# Designing a minibinder against a mosquito oxidoreductase

The target is an oxidoreductase FAD/NAD(P)-binding domain-containing protein from Culicidae, possibly a single domain of it.

Target sequence: MLQLIREVLKHSDKDKTKLSLIFANQTEDDILLKPELDDLTARYPDQFKLWYTLDRPKPEWTQGKGFVTDEMIKERLFEPSSTSLVLMCGPPPMVNYACIPALEKLGYPTERTFAY

Starting binder: QSREEIERAILRRLEEPDVEINVIPNLQPWPGDEESPEERAERVLDFLEFLIEVLEEKAARRAAS

Predicted structure:
Amino acid sequence: MLQLIREVLKHSDKDKTKLSLIFANQTEDDILLKPELDDLTARYPDQFKLWYTLDRPKPEWTQGKGFVTDEMIKERLFEPSSTSLVLMCGPPPMVNYACIPALEKLGYPTERTFAY
Amino acid sequence: QSREEIERAILRRLEEPDVEINVIPNLQPWPGDEESPEERAERVLDFLEFLIEVLEEKAARRAAS
Repeated sequence: MLQLIREVLKHSDKDKTKLSLIFANQTEDDILLKPELDDLTARYPDQFKLWYTLDRPKPEWTQGKGFVTDEMIKERLFEPSSTSLVLMCGPPPMVNYACIPALEKLGYPTERTFAY
Repeated sequence: QSREEIERAILRRLEEPDVEINVIPNLQPWPGDEESPEERAERVLDFLEFLIEVLEEKAARRAAS
């Protein structure tokens, strides 16, 4: 995988690619790779944005609460455009019945939306 | 589509300069989902590791330039 990624990125080494992530979980303890993801926000603050949302947070939790909504997408993700991508990974019913309709409502191009 | 086909399609889009990548990984249970919690976690982990590799590679190239 890394060799293939290196070959694909060979001509993009001077671009301004940015990521914004909404990572949805039940609890904070469920968040895969949280130390790694938090480290990325610290090392690349201009290129990597991160928002966690939990449907069963502890009382001290200060970030997102609940499921992903069109309001959360509008606030946290990059605006729809011809240069934007949307990558989703999760339960197929959540992707098909919650995320995709919200993205379509907000104007994200279908041909630039991928379910992993 | 296989995972390999999806990854290749994503990588082709990442050849474009100045891409704004919105990512929504989700481990929240959903009624009627056929994946076990373990299968869902494995798939989301693979997805996140793929994205981290992409970002780290772009950052390494910028640091070297």

Nothing here was measured: all structures and effects on binding are a model's predictions.

## Step 1: A9V/L14K

What does A9V/L14K do in the binder's first helix? Predicted binding is about the same, so the starting binder remains the working design. V9 keeps alanine's contact with target F114 and also reaches L85, while K14 gives up leucine's contact with that same L85. One hydrophobic contact may make up for the other.

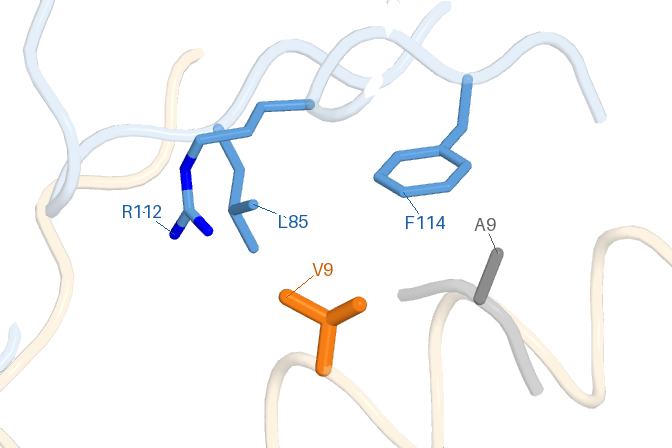
A9V near target L85, R112 and F114, with the old binder overlaid on the new pose, the old side chain gray, the new one orange and target residues blue. Each close-up shows one of several predicted models, with close polar atoms joined by dashes; the discussion ignores those that don't recur across predictions.

## Step 2: D18E/E57G

How does the binder fare with D18E/E57G? The pair is expected to hurt and is dropped. In the loop before the binder's strand, E18 rests against target K16 but lacks aspartate's hydrogen bond to that residue's backbone. In the second helix, G57 loses glutamate's packing against target I5, R6 and L9 and its salt bridge to R6. Glycine also tends to weaken helices, though either substitution could be responsible.

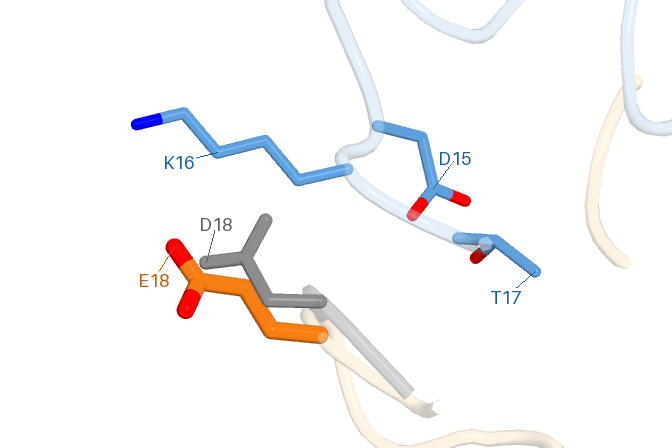
D18E beside target D15, K16 and T17.

## Step 3: E20H/I24L

What follows from E20H/I24L in the binder's strand? No clear change is predicted, and the working design stays. H20 adds a contact with target K18, while L24 trades target V68 for I22 and still touches L77 and M88. Both keep their backbone hydrogen bonds to the target, which may explain the tolerance.

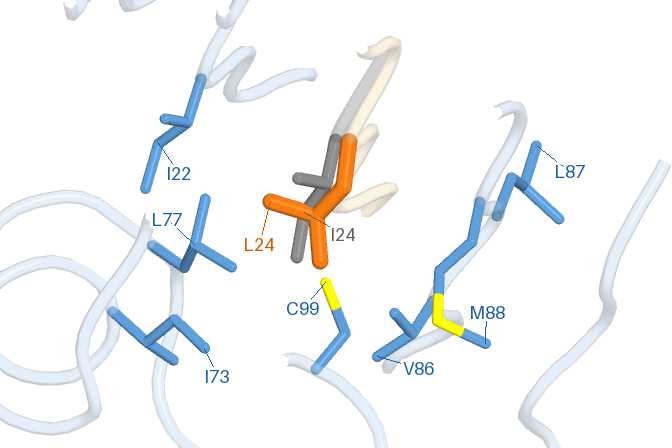
I24L among target I22, L77, L87 and M88.

## Step 4: R3E/R13F

What is the effect of R3E/R13F in the first helix? It is predicted to destabilize the complex and is not kept. E3 loses arginine's contact with target Y116. F13 escapes the like charge of target R112 but shifts from F114 toward T83 and S84. Binder E7 also lets go of Y116, and binder E16 loses its salt bridge to R112, suggesting a looser hold on the target's C-terminal end.

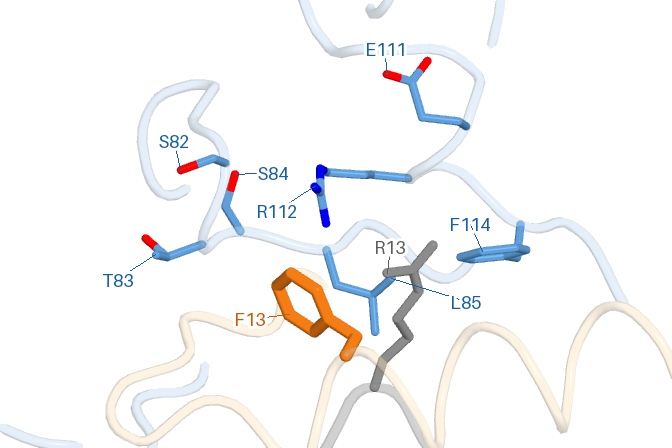
R13F near target T83, S84, L85, R112 and F114.

## Step 5: N26H/Q28R

Does N26H/Q28R, where the strand runs into a loop, alter predicted binding? Hardly, so the working design stands. H26 keeps the backbone bond to target C89 and touches V68 in place of P91. R28 forms a salt bridge with target D55 but loses glutamine's hydrogen bonds to the N25 and G66 backbone, plausibly an even exchange.

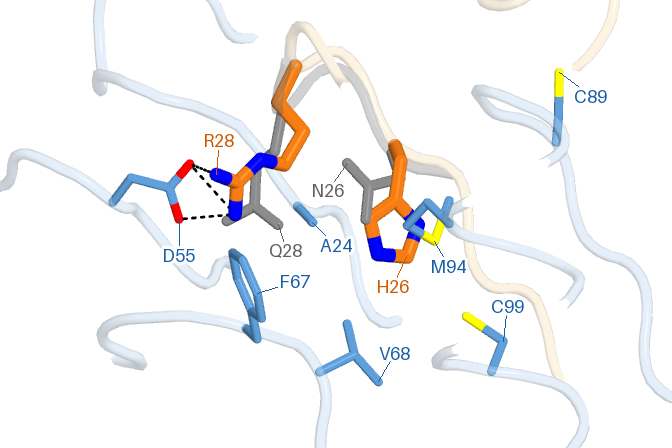
N26H/Q28R near target A24, D55, F67, V68 and M94.

## Step 6: P25A/N26S

What comes of P25A/N26S at the end of the strand? The result is a predicted gain, and this becomes the working design. Proline has no backbone NH to donate; A25 has one, and adds a hydrogen bond to target I22 while keeping the bond to A24. S26 touches less of the target than asparagine did but retains M94 and the C89 backbone bond. Fuller strand pairing is a likely explanation, although neither substitution is tested alone.

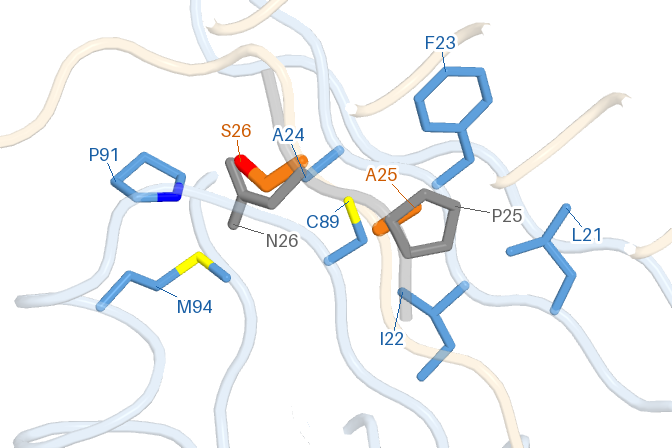
P25A/N26S beside target I22, F23, A24, C89 and M94.

## Step 7: L27N/E53R

How does L27N/E53R affect the complex? Its predicted stability is little changed, and the pair is not adopted. Loop residue N27 loses leucine's packing against target F23, N25 and L32 but keeps the backbone bond to A24. In the second helix, R53 touches target L2 but no longer I5. The lost contacts appear dispensable here.

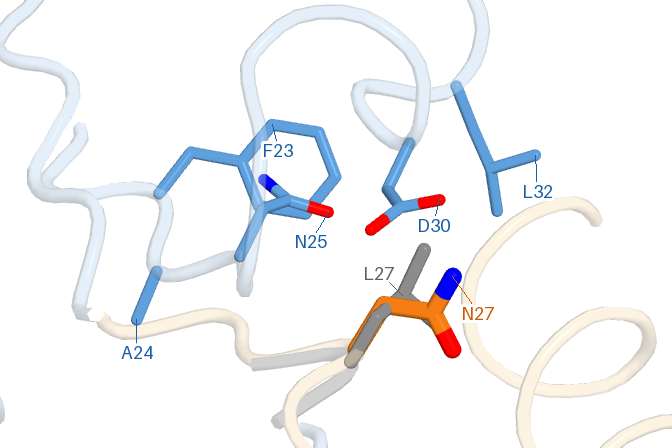
L27N near target F23, A24, N25 and L32.

## Step 8: A41R/F47H

What happens with A41R/F47H in the second helix? A large loss is predicted, so the working design stays. R41 lies against target L32, which alanine only grazed. H47 still meets target C89 and Y116 but no longer L87. A smaller, more polar ring probably suits this hydrophobic patch poorly, though the pair does not isolate its effect.

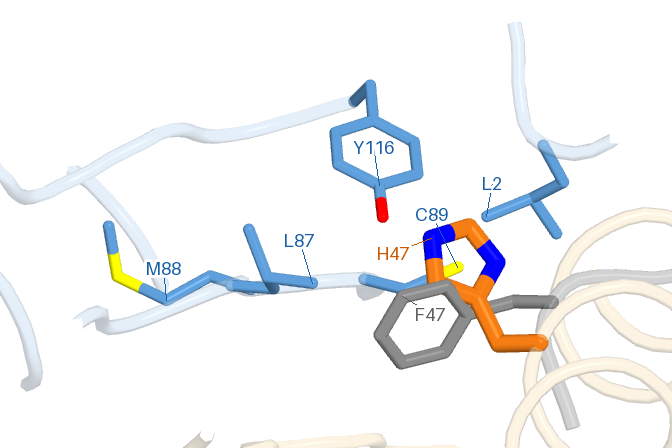
F47H near target L87, C89 and Y116.

## Step 9: Q28Y/R61Y

What does Q28Y/R61Y bring? It is expected neither to help nor to hurt, and is set aside. Y28 stays against target F67 and hydrogen-bonds to D55 instead of the N25 and G66 backbone. Near the binder's C-terminus, Y61 moves from target L9 and K10 to S12 and D13. Both sites seem able to swap partners at little cost.

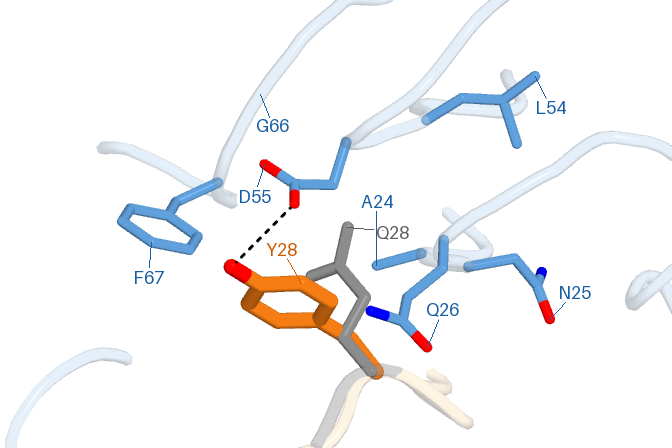
Q28Y near target Q26, D55 and F67.

## Step 10: I6T/V23A

Where does I6T/V23A leave the binder? It is predicted to stabilize the complex and is carried forward into the working design. In the first helix, T6 only brushes target Y116, against which isoleucine packed. In the strand, A23 loses target L19 but keeps L21 and the backbone bonds to S20 and I22. Binder D18 also gains backbone hydrogen bonds to target D15 and T17. A smaller side chain at 23 may let the strand settle better, but the contacts do not establish the cause.

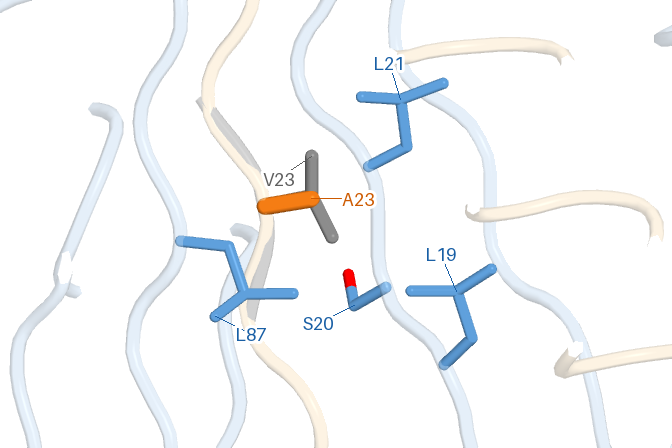
V23A beside target L19, S20, L21 and L87.

## Step 11: V44F/L48V

What is the result of V44F/L48V in the second helix? It gives a predicted loss and is discarded. F44 keeps target F23 and exchanges C89 for L32. V48 loses leucine's contacts with target F23, L32 and L33. The shorter valine may leave that hydrophobic patch poorly covered, and the bulkier phenylalanine could also disturb the fit.

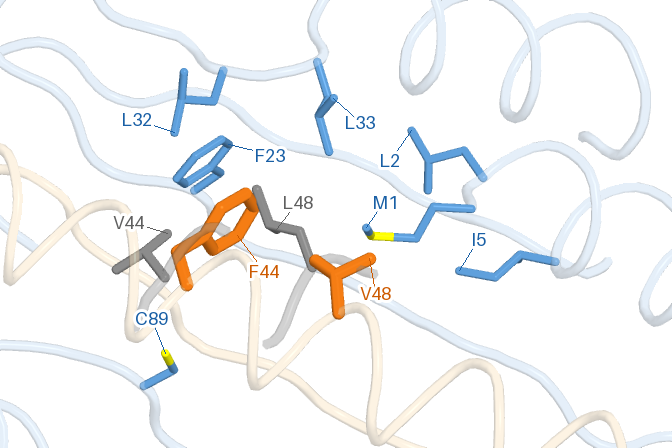
V44F/L48V near target F23, L32, L33 and C89.

## Step 12: L45V/E57D

How does L45V/E57D, in the same helix, compare? Predicted binding holds roughly level, and the working design is retained. V45 shifts from target L33 to L32. D57 loses glutamate's contacts with the target, including the R6 salt bridge. This suggests that step 2's predicted loss owes more to glycine itself or to D18E than to those missing contacts.

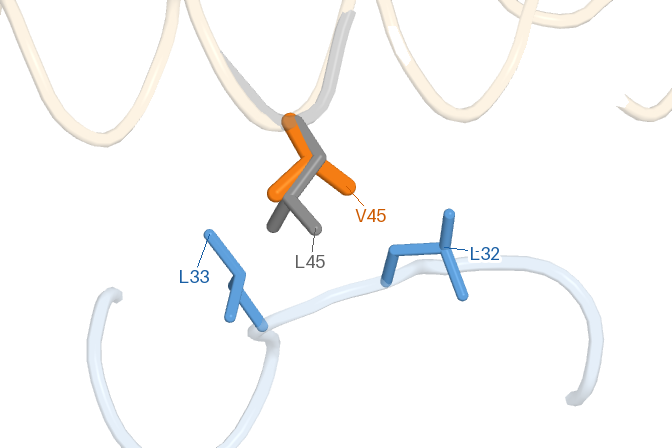
L45V beside target L32 and L33.

## Step 13: L27M/Q28I

What does L27M/Q28I do in the loop after the strand? The prediction is essentially unchanged, so neither substitution is kept. M27 reproduces leucine's contacts with target F23, N25 and L32. I28 cannot make glutamine's side-chain hydrogen bonds but still lies against target D55 and F67, so those bonds seem optional.

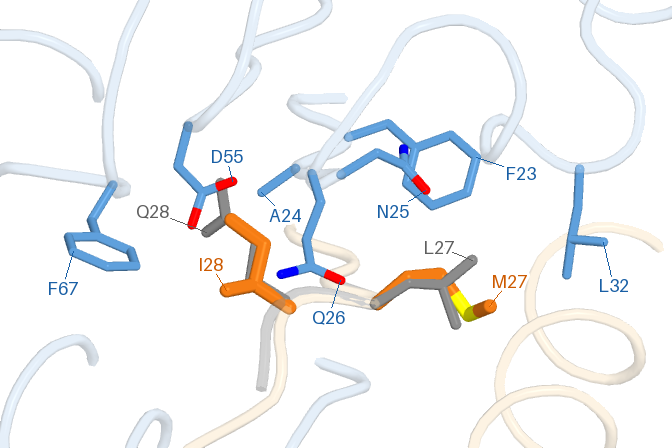
L27M/Q28I near target F23, N25, L32, D55 and F67.

## Step 14: L51Q/V54I

Does L51Q/V54I in the second helix shift the prediction? Not appreciably, and the working design stays. Polar Q51 only skims target L19, against which leucine packed. I54, like valine, makes little contact with target I5 and L9. Neither position appears to carry much of the interface.

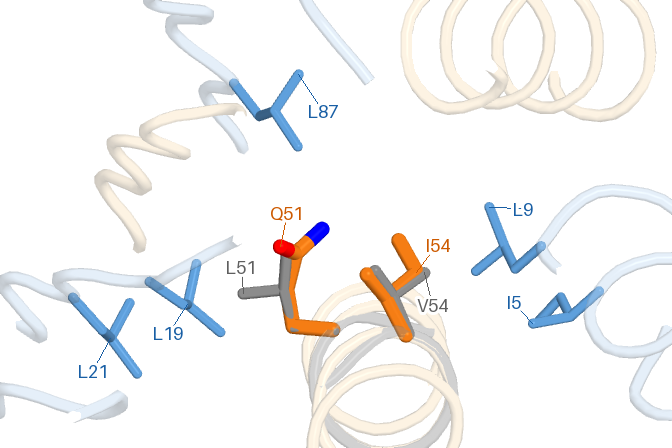
L51Q/V54I near target I5, L9, L19 and L87.

## Step 15: A23M/P31R

What follows from A23M/P31R? The pair is expected to hurt considerably and is dropped. M23 keeps the strand's backbone bonds and reaches target L87 as well as L21. Loop position 31 stays at the fringe of target P93 with either residue. Binder E7 loses target Y116, and binder L14 loses target L85. Methionine may crowd the interface and displace the first helix, consistent with step 10, though removing proline could also loosen the loop.

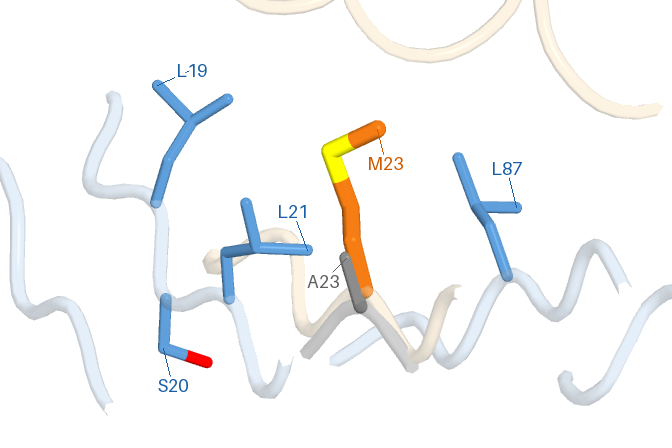
A23M among target L19, S20, L21 and L87.

## Step 16: E57Y/R62H

How does the binder respond to E57Y/R62H, late in the second helix? Neither gain nor loss is predicted, and the working design stands. Y57 keeps the packing against target I5, R6 and L9 without the salt bridge. H62 removes a like charge beside target K16 and hydrogen-bonds to the D15 backbone. Charge matching seems to count for little here.

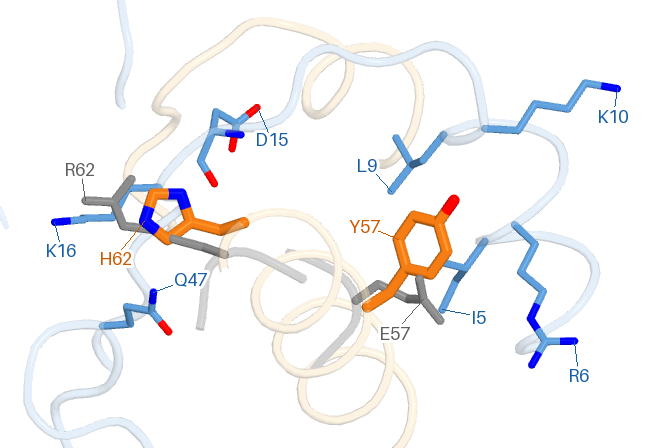
E57Y/R62H near target I5, R6, L9, D15 and K16.

## Step 17: W30M/A41R

What is the effect of W30M/A41R? Predicted stability stays about level, so the pair is not taken up. Loop residue M30 covers target F67, P91, P93 and M94 as tryptophan did, missing only A98. R41 again touches target L32. Its tolerance here points to F47H as the likelier cause of step 8's large predicted loss.

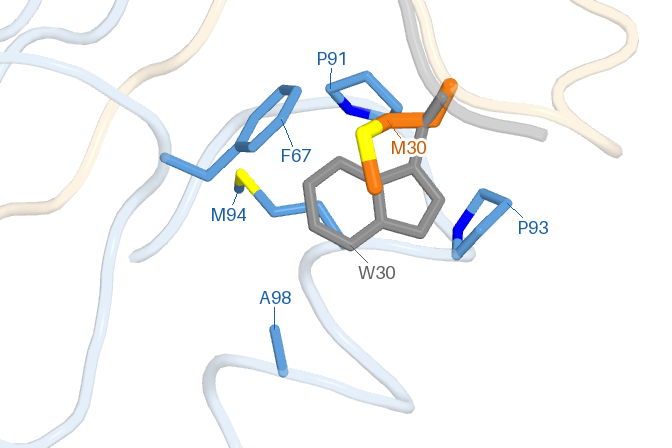
W30M near target F67, P91, P93, M94 and A98.

## Step 18: A25Q/L48D

What comes of A25Q/L48D? It is predicted to destabilize the complex severely and is not kept. Q25 preserves the strand's backbone bonds and adds a contact with target L21. In the second helix, D48 loses target F23, L32 and L33, as valine did in step 11. A charge facing this hydrophobic patch is probably costly, though the longer, polar glutamine may also fit badly.

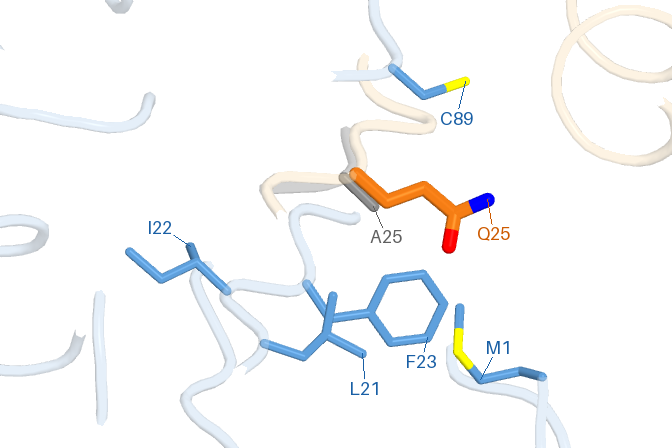
A25Q beside target L21, I22, F23 and C89.

## The final design

The best design overall is the working design from step 10. It carries I6T/V23A/P25A/N26S, a large predicted gain over the start, and its interface is modelled with confidence.

Final binder: QSREETERAILRRLEEPDVEINAIASLQPWPGDEESPEERAERVLDFLEFLIEVLEEKAARRAAS

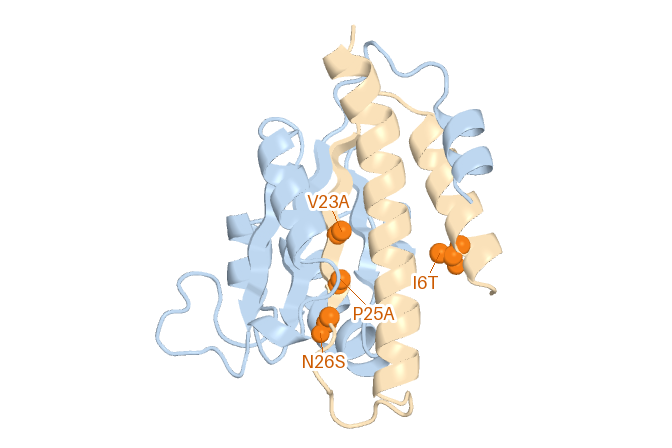
The final complex, with the target pale blue, the binder pale orange and side chains that differ from the start as orange spheres.

## What this target wants from a binder

The predictions favor a binder strand, roughly residues 19 to 27, whose backbone pairs with target K18 to A24 on one side and T83 to C89 on the other. They favor alanine at binder positions 23 and 25, alongside serine at 26, and a branched hydrophobic residue at 24. Designs with long side chains at 23 or 25 are predicted to do much worse.

Around the strand, they favor hydrophobic packing: binder F47 against target L87, C89 and Y116, and binder L48 against target F23, L32 and L33. Polar replacements at these positions, or a shorter one at 48, accompany predicted losses. The first helix seems best left holding target F114 and Y116, with arginine at binder positions 3 and 13.

Binder positions 27, 28, 30, 45, 51, 53, 54, 61 and 62 look more forgiving. So does 57, although glycine there, paired with D18E, is expected to hurt. Because every substitution comes in a pair, these preferences for individual positions remain inferences.